# Refining a Minibinder Against mRNA Interferase

The target is mRNA interferase: MKAELLKRGSIWLVDWSPGRGSEQEGIRPALVVQTDLANQNPKYPNVIIVTISTKGRPLPFHISVTPTALNGLNQISYIKCEQILTISKDRLFRYCGFLEADILKKVDVALKGVLNI

The starting binder is: GKLMTEKEMDKVAKKFAKAMNNPKELEKLLKKYFSPKDIKKIKNFYEKNRKSGLSDKEAKDQVYKLMLVLLVRSNDKKKEEARRKQ

A model of the two together, with the target as the first chain:
């Protein structure tokens, strides 16, 4: 089942808490933007994500997302396409869902713009 | 539904994938694994995607993803309930 879930466009809760204590404050959603060739390779340990938060700005590369059954978000959220990070696949704590295809197309455009490609 | 293992979940997902182009078999699987409320949500989601401009193939792919999401969430809730009762 996890191989079907970890694909480009999937949304996962990520544990951002380095040197953890008792808090859960660092658990936040992220969007997987890495190629499925790497996502689906069990010997490759990393994943490229962009962050999702409830705090967006009026920027063309902050894409708003309304919660749906498919994407599994709880609040109106913003995909921050400039906040591109490589993390361990082990930090993908809990599966949320899939981003809608039409919104993922907007993310693709924003990523091209941010990276000038 | 009942708590499923990862292997059982994989088998169910494969059954749905094969049934996406077989309306009679898909209806059987929907009734077996989803509530009437969730079946309505799934069917409405197909129509919504078609209205937004997705092709039949694209809309079916989105529906398959929604079914996977709903199966995973249902099973995760059952795992959590079983853990709390211990």
């Amino acid at each position: 089942m996890k191989a079907e879930l970890l694909k480009r466009g999937s949304i996962w809760l990520v544990d951002w808490s380095p040197g953890r204590g008792s808090e859960q404050e660092g658990i936040r959603p992220a969007l997987v933007v890495q190629t499925d060739l790497a996502n689906q390779n069990p010997k490759y340990p990393n994943v490229i994500i962009v962050t999702i938060s409830t705090k967006g700005r009026p920027l063309p590369f902050h894409i708003s997302v309304t919660p749906t059954a498919l994407n599994g978000l709880n609040q109106i959220s913003y995909i921050k396409c400039e906040q591109i990070l490589t993390i361990s696949k082990d930090r993908l704590f809990r599966y949320c869902g899939f981003l809608e295809a039409d919104i993922l197309k907007k993310v693709d455009v924003a990523l091209k713009g941010v990276l000038n490609i | 539904g009942k708590l499923m293992t990862e292997k059982e979940m994989d088998k169910v997902a494969k059954k749905f994938a094969k049934a996406m182009n077989n309306p009679k078999e898909l209806e059987k699987l929907l009734k077996k694994y989803f509530s009437p409320k969730d079946i309505k949500k799934i069917k409405n989601f197909y129509e919504k995607n078609r209205k937004s401009g997705l092709s039949d193939k694209e809309a079916k792919d989105q529906v398959y993803k929604l079914m996977l999401v709903l199966l995973v969430r249902s099973n995760d809730k059952k795992k959590e309930e079983a853990r709390r009762k211990q």

All structures and binding changes described here are computed predictions, not measurements.

## Binder helix 1 and the target's N-terminus

The first variant, p.Glu6Val, replaces a binder glutamate that grazes target Met1 and Lys2. The result is predicted to be a looser binder than the starting design and is set aside. Valine brushes only Met1, suggesting that a negative charge is useful near the target's positive amino terminus and lysine.

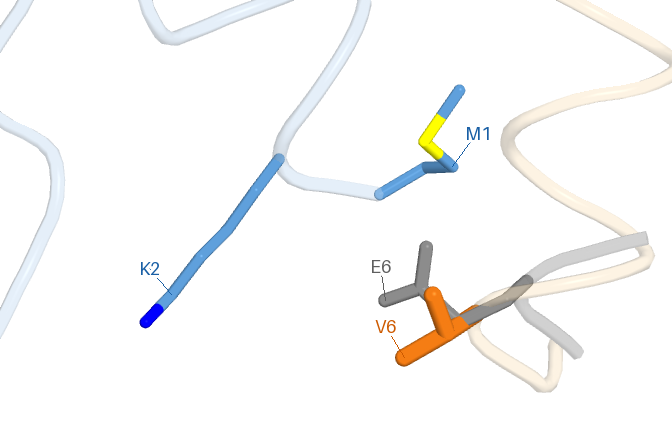
The p.Glu6Val site, with the old side chain in gray, the new one in orange, and target Met1 and Lys2 in blue. Only one of the repeated predictions is pictured each time, with dashes for its possible hydrogen bonds; the text counts only contacts that most of the models share.

Binder Lys15 has no stable contact with the target. The binder with p.Lys15Gln is predicted to match the starting design, so lysine stays. Binder Ala13 now meets target Met1, but glutamine itself finds no partner, which probably explains the indifference.

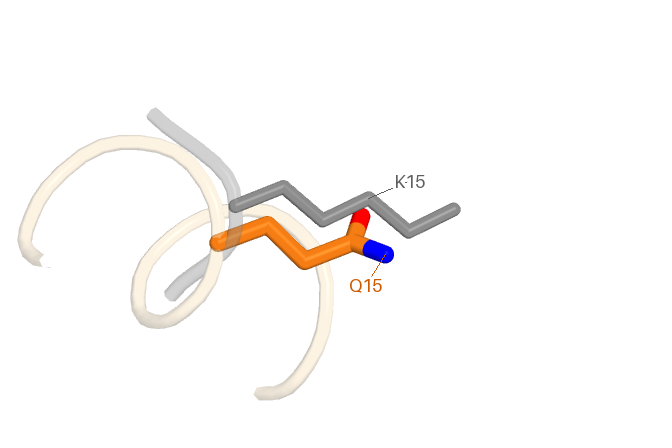
The p.Lys15Gln site, with no target residue near enough to show.

## Binder helix 4 and the target's strand and loop

Binder Leu66 rests against Ala69 and Leu70 in a target loop. Taken alone, p.Leu66Ile is expected to bind less tightly than the starting design, and is dropped. Isoleucine keeps both partners, and binder Ala13 again meets target Met1, so the contacts do not explain the loss.

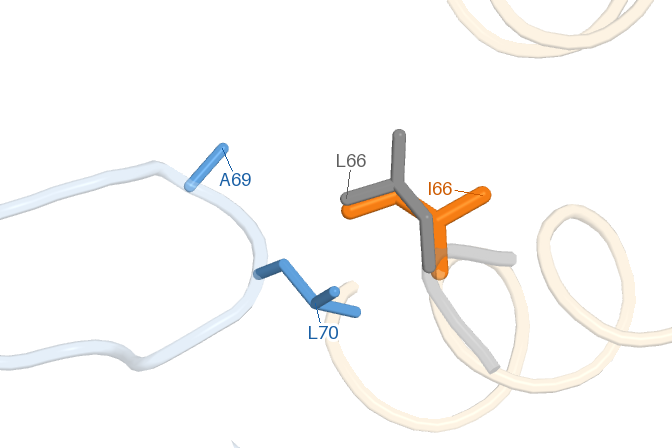
The p.Leu66Ile site beside target Ala69 and Leu70.

Next comes p.Val69Glu, at a binder valine lying against Tyr95 and Gly97 of a target strand. The result is a far looser predicted binder and is discarded. No reliable bound arrangement emerges, plausibly because burying a carboxylate here strips away its water without supplying a countercharge.

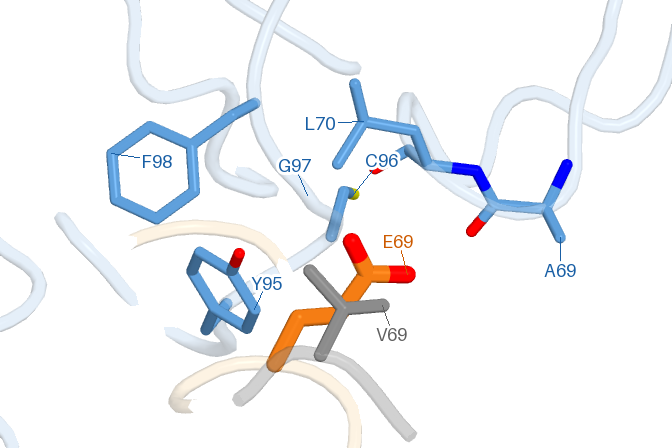
The p.Val69Glu site among target Ala69, Leu70 and Tyr95 through Phe98.

Binder Asp10, on helix 1, hydrogen-bonds to the backbone of target Met1, and binder Arg73 to the backbones of target Ala69 and Cys96. The binder with p.Asp10Leu/p.Arg73Ser underperforms the starting design in prediction and is not kept. Leu10 lies against target Met1, while Ser73 has no lasting partner. New contacts elsewhere, with target Met1, Leu70 and Phe98, apparently cannot replace the hydrogen bonds, although neither mutation can be blamed individually.

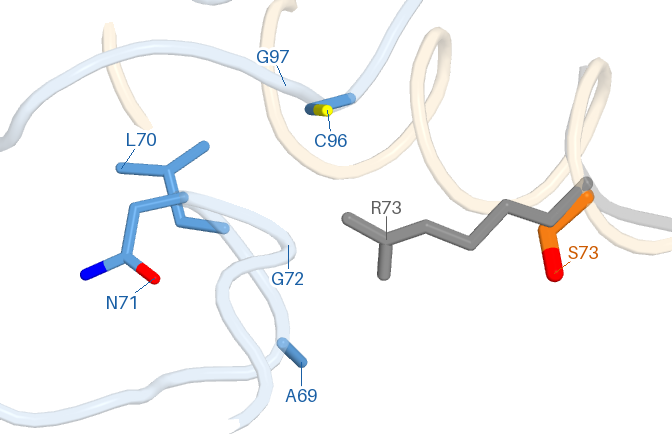
The p.Arg73Ser site with target Ala69 through Gly72, Cys96 and Gly97.

## Binder helices 3 and 1 at the flanks

Binder Phe45, on helix 3, leans on target Leu70. On its own, p.Phe45Val is expected to bind far more tightly, and it becomes the best design so far. Valine makes no persistent target contact, while binder Glu6 gains a hydrogen bond to the backbone of target Met1. Removing the bulky ring may let the rest of the binder seat better.

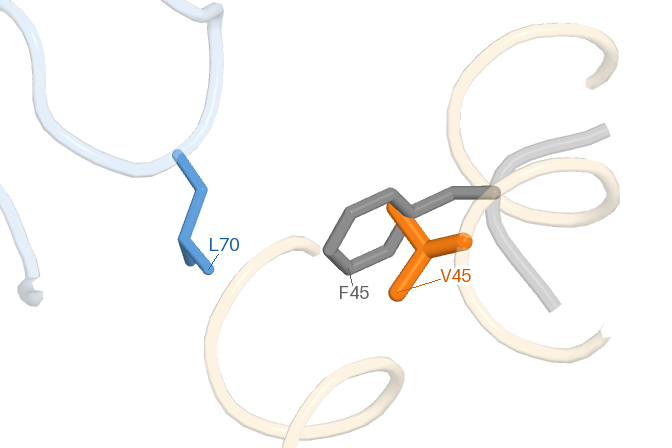
The p.Phe45Val site near target Leu70.

The mutation p.Ala13Ile enlarges a helix 1 residue that touches target Met1. The resulting binder is modelled as looser than the best design so far, and alanine stays. Isoleucine reaches target Met1 and Glu4, but binder Glu6 loses its hydrogen bond and binder Gln62 its contact with target Glu100. The added bulk may wedge the proteins apart.

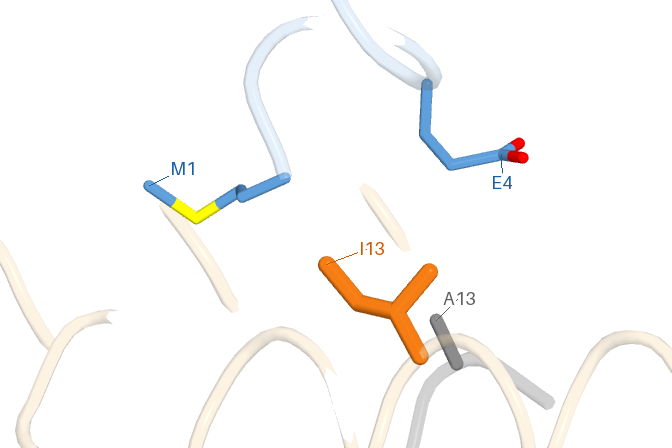
The p.Ala13Ile site beside target Met1 and Glu4.

Binder Lys41, on helix 3, has no regular target partner. The binder with p.Lys41Leu is predicted to underperform the best design so far and is dropped. Leucine touches target Ala69, but the same Glu6 and Gln62 contacts disappear, as does one between binder Val69 and target Phe98. A local gain seems to shift the wider fit.

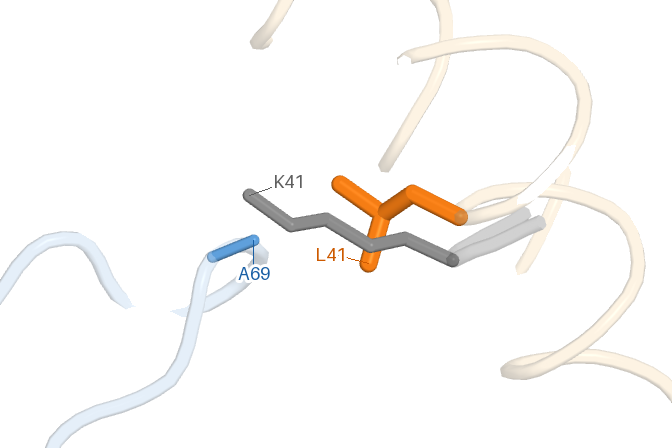
The p.Lys41Leu site near target Ala69.

## The binding face of helices 1 and 4

Binder Lys65 lies against target Phe98. By itself, p.Lys65Gln is expected to tighten binding, and it is carried forward with p.Phe45Val. Glutamine keeps that contact, although binder Val69 loses its own with the ring. Binder Gln62 gains a hydrogen bond to the backbone of target Leu99, and binder Tyr64 and Val72 gain contacts with target Glu4 and Tyr95, respectively. A neutral amide may be easier than a charge to bury here.

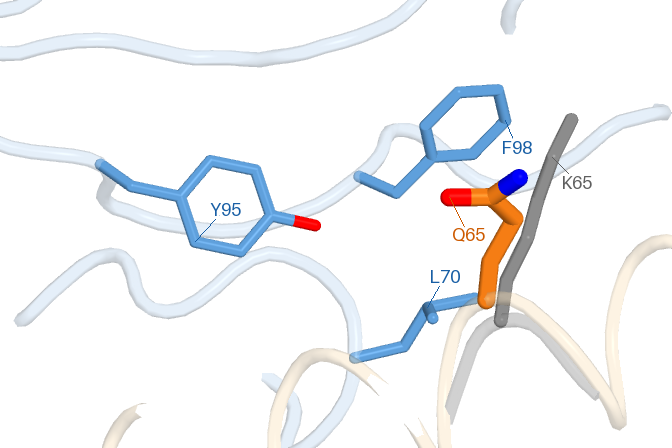
The p.Lys65Gln site with target Leu70, Tyr95 and Phe98.

On this new background, p.Ala13Ile is evaluated again, with the alanine still touching target Met1. The result is a looser predicted binder and is set aside. Isoleucine meets target Met1 and Glu4 with no losses elsewhere, so crowding remains plausible but is not evident from the contacts.

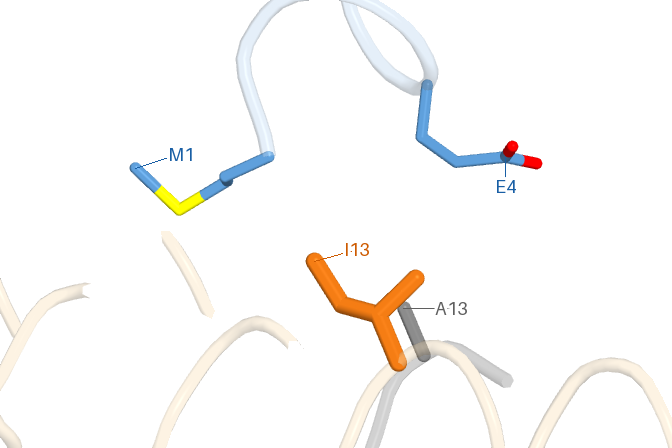
The p.Ala13Ile site in the Gln65 background, with target Met1 and Glu4.

Binder Glu58 forms a salt bridge with target Lys105, while binder Arg73 holds the backbones of target Ala69 and Cys96. The binder with p.Glu58Pro/p.Arg73Ile falls far below the best design so far in predicted binding and is discarded. Its placement is too uncertain to assign contacts. Proline could distort helix 4, and isoleucine's side chain cannot hydrogen-bond, so either mutation or both may be responsible.

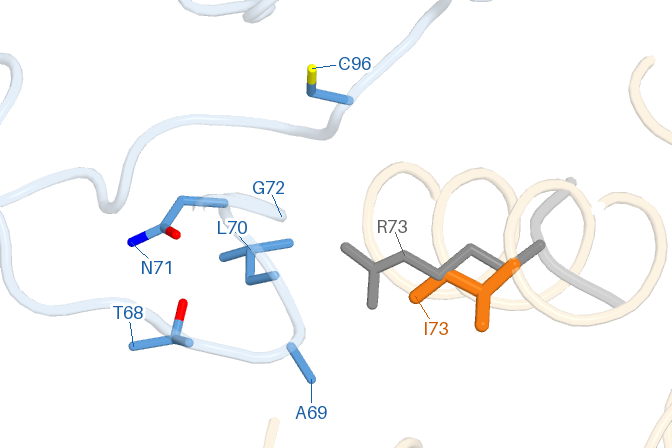
The p.Arg73Ile site with target Thr68 through Gly72 and Cys96.

Binder Asp76 forms a salt bridge with target Arg94. Taken alone, p.Asp76Glu is expected to bind about as tightly as the best design so far, which stays unchanged. The longer glutamate only skims that arginine, suggesting that the bridge contributes little.

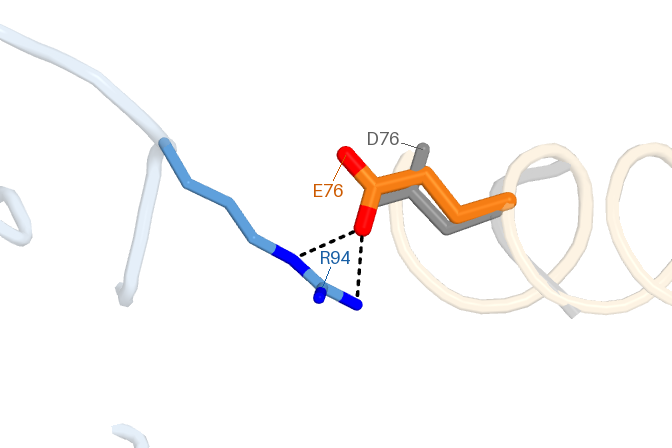
The p.Asp76Glu site beside target Arg94.

The variant p.Ala13Thr/p.Tyr64Met alters the binder alanine touching target Met1 and a tyrosine that both rests on and hydrogen-bonds to target Glu4. The result is computed to be a far looser binder and is dropped. Neither new residue holds the target, and binder Asp10 loses its hydrogen bond and packing with target Met1. The pair probably loosens the grip on the N-terminus, though their shares cannot be separated.

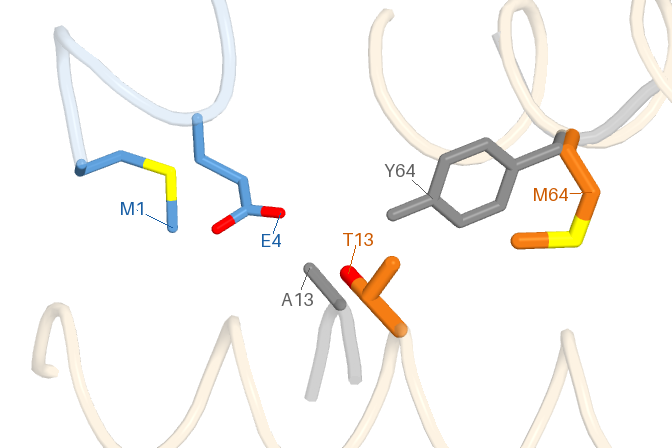
The p.Ala13Thr/p.Tyr64Met sites with target Met1 and Glu4.

Binder Asp10 touches target Met1 and hydrogen-bonds to its backbone, whereas binder Val63 has no consistent target contact. The binder with p.Asp10Ser/p.Val63Ala is predicted to outbind the best design so far, and both mutations are kept. Ser10 still touches target Met1 and now hydrogen-bonds to target Glu4, which gains binder Ala13 as a partner and loses binder Tyr64. Serine may relieve repulsion between two acids, but Ala63, though still off the interface, could help indirectly.

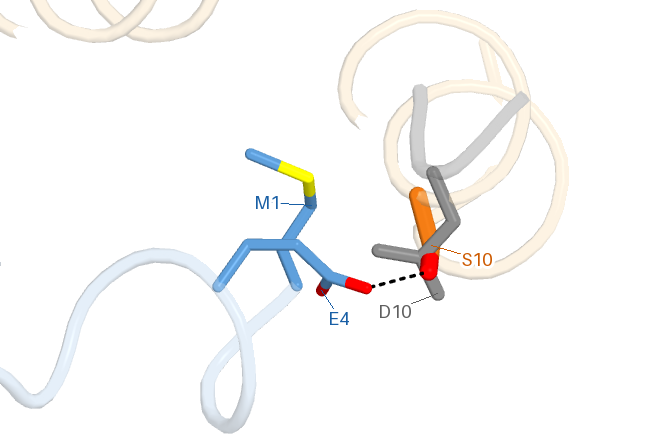
The p.Asp10Ser site beside target Met1 and Glu4.

The variant p.Ser10Arg/p.Arg73Met replaces that serine, the partner of target Met1 and Glu4, and the arginine bonded to target Ala69 and Cys96. Taken together, the mutations are expected to weaken binding greatly, and neither is kept. Binder Arg10 touches target Glu4, and binder Met73 touches target Tyr95 and Cys96. Binder Val69 gains target Leu70, while binder Ala13 loses target Glu4. Both mutated sites give up hydrogen bonds, a likely cost that cannot be pinned on either alone.

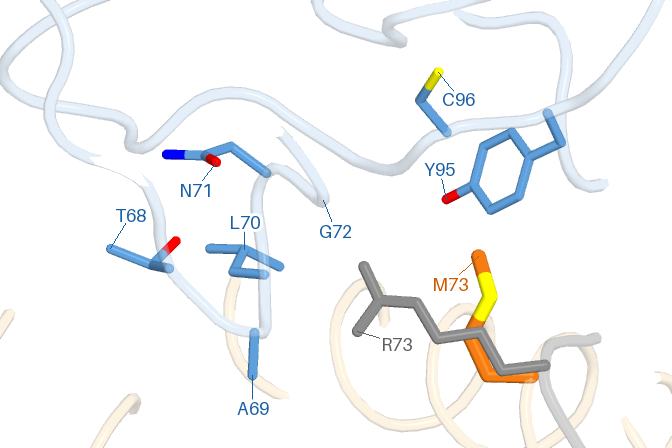
The p.Arg73Met site with target Thr68 through Gly72, Tyr95 and Cys96.

The mutation p.Glu6Asp shortens a binder side chain that now rests on target Met1. The resulting binder is predicted to be about as tight as the best design so far, and glutamate stays. Aspartate keeps the contact and adds a hydrogen bond to that residue's backbone. Considered alongside valine, this suggests that charge matters more here than length.

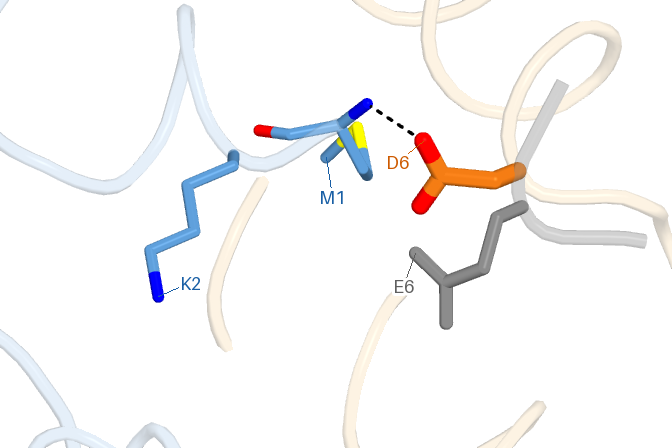
The p.Glu6Asp site beside target Met1 and Lys2.

## The whole interface

The best design overall carries p.Asp10Ser/p.Phe45Val/p.Val63Ala/p.Lys65Gln. It is predicted to bind far better than the start, with a confidently modelled interface.

Its sequence is: GKLMTEKEMSKVAKKFAKAMNNPKELEKLLKKYFSPKDIKKIKNVYEKNRKSGLSDKEAKDQAYQLMLVLLVRSNDKKKEEARRKQ

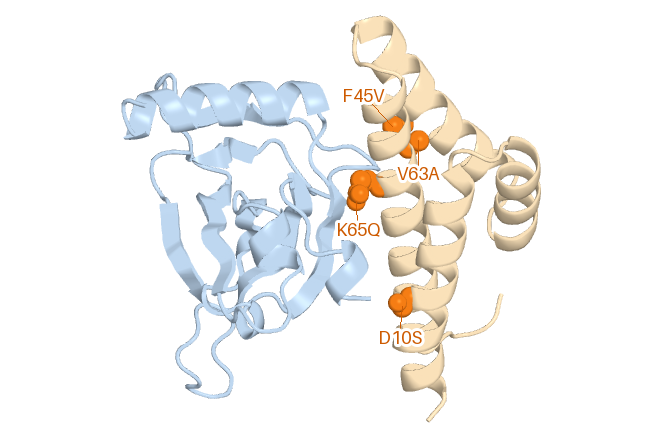
The final complex, with the target in pale blue, the binder in pale orange, and side chains that differ from the start as orange spheres.

The predictions favor a nonpolar center on binder helix 4: Leu66 against target Ala69 and Leu70, Val69 against target Tyr95 and Gly97, and Leu68 and Val72 against target Leu5. Polar side chains surround it. Binder Gln65 covers target Phe98, binder Glu58 pairs with target Lys105, and binder Gln62 and Arg73 hydrogen-bond to the target's backbone. Every variant lacking Arg73 fares worse, although each also carries a second mutation.

At the target's Met1 and Glu4, the predictions favor an acid at binder position 6, a small alanine at 13, and serine at 10, tested only together with alanine at 63. They argue against burying a charge at binder position 69, placing isoleucine at 13 or 66, and reaching for the target loop from helix 3, where Val45 and Lys41 do better than the phenylalanine and leucine that touch it.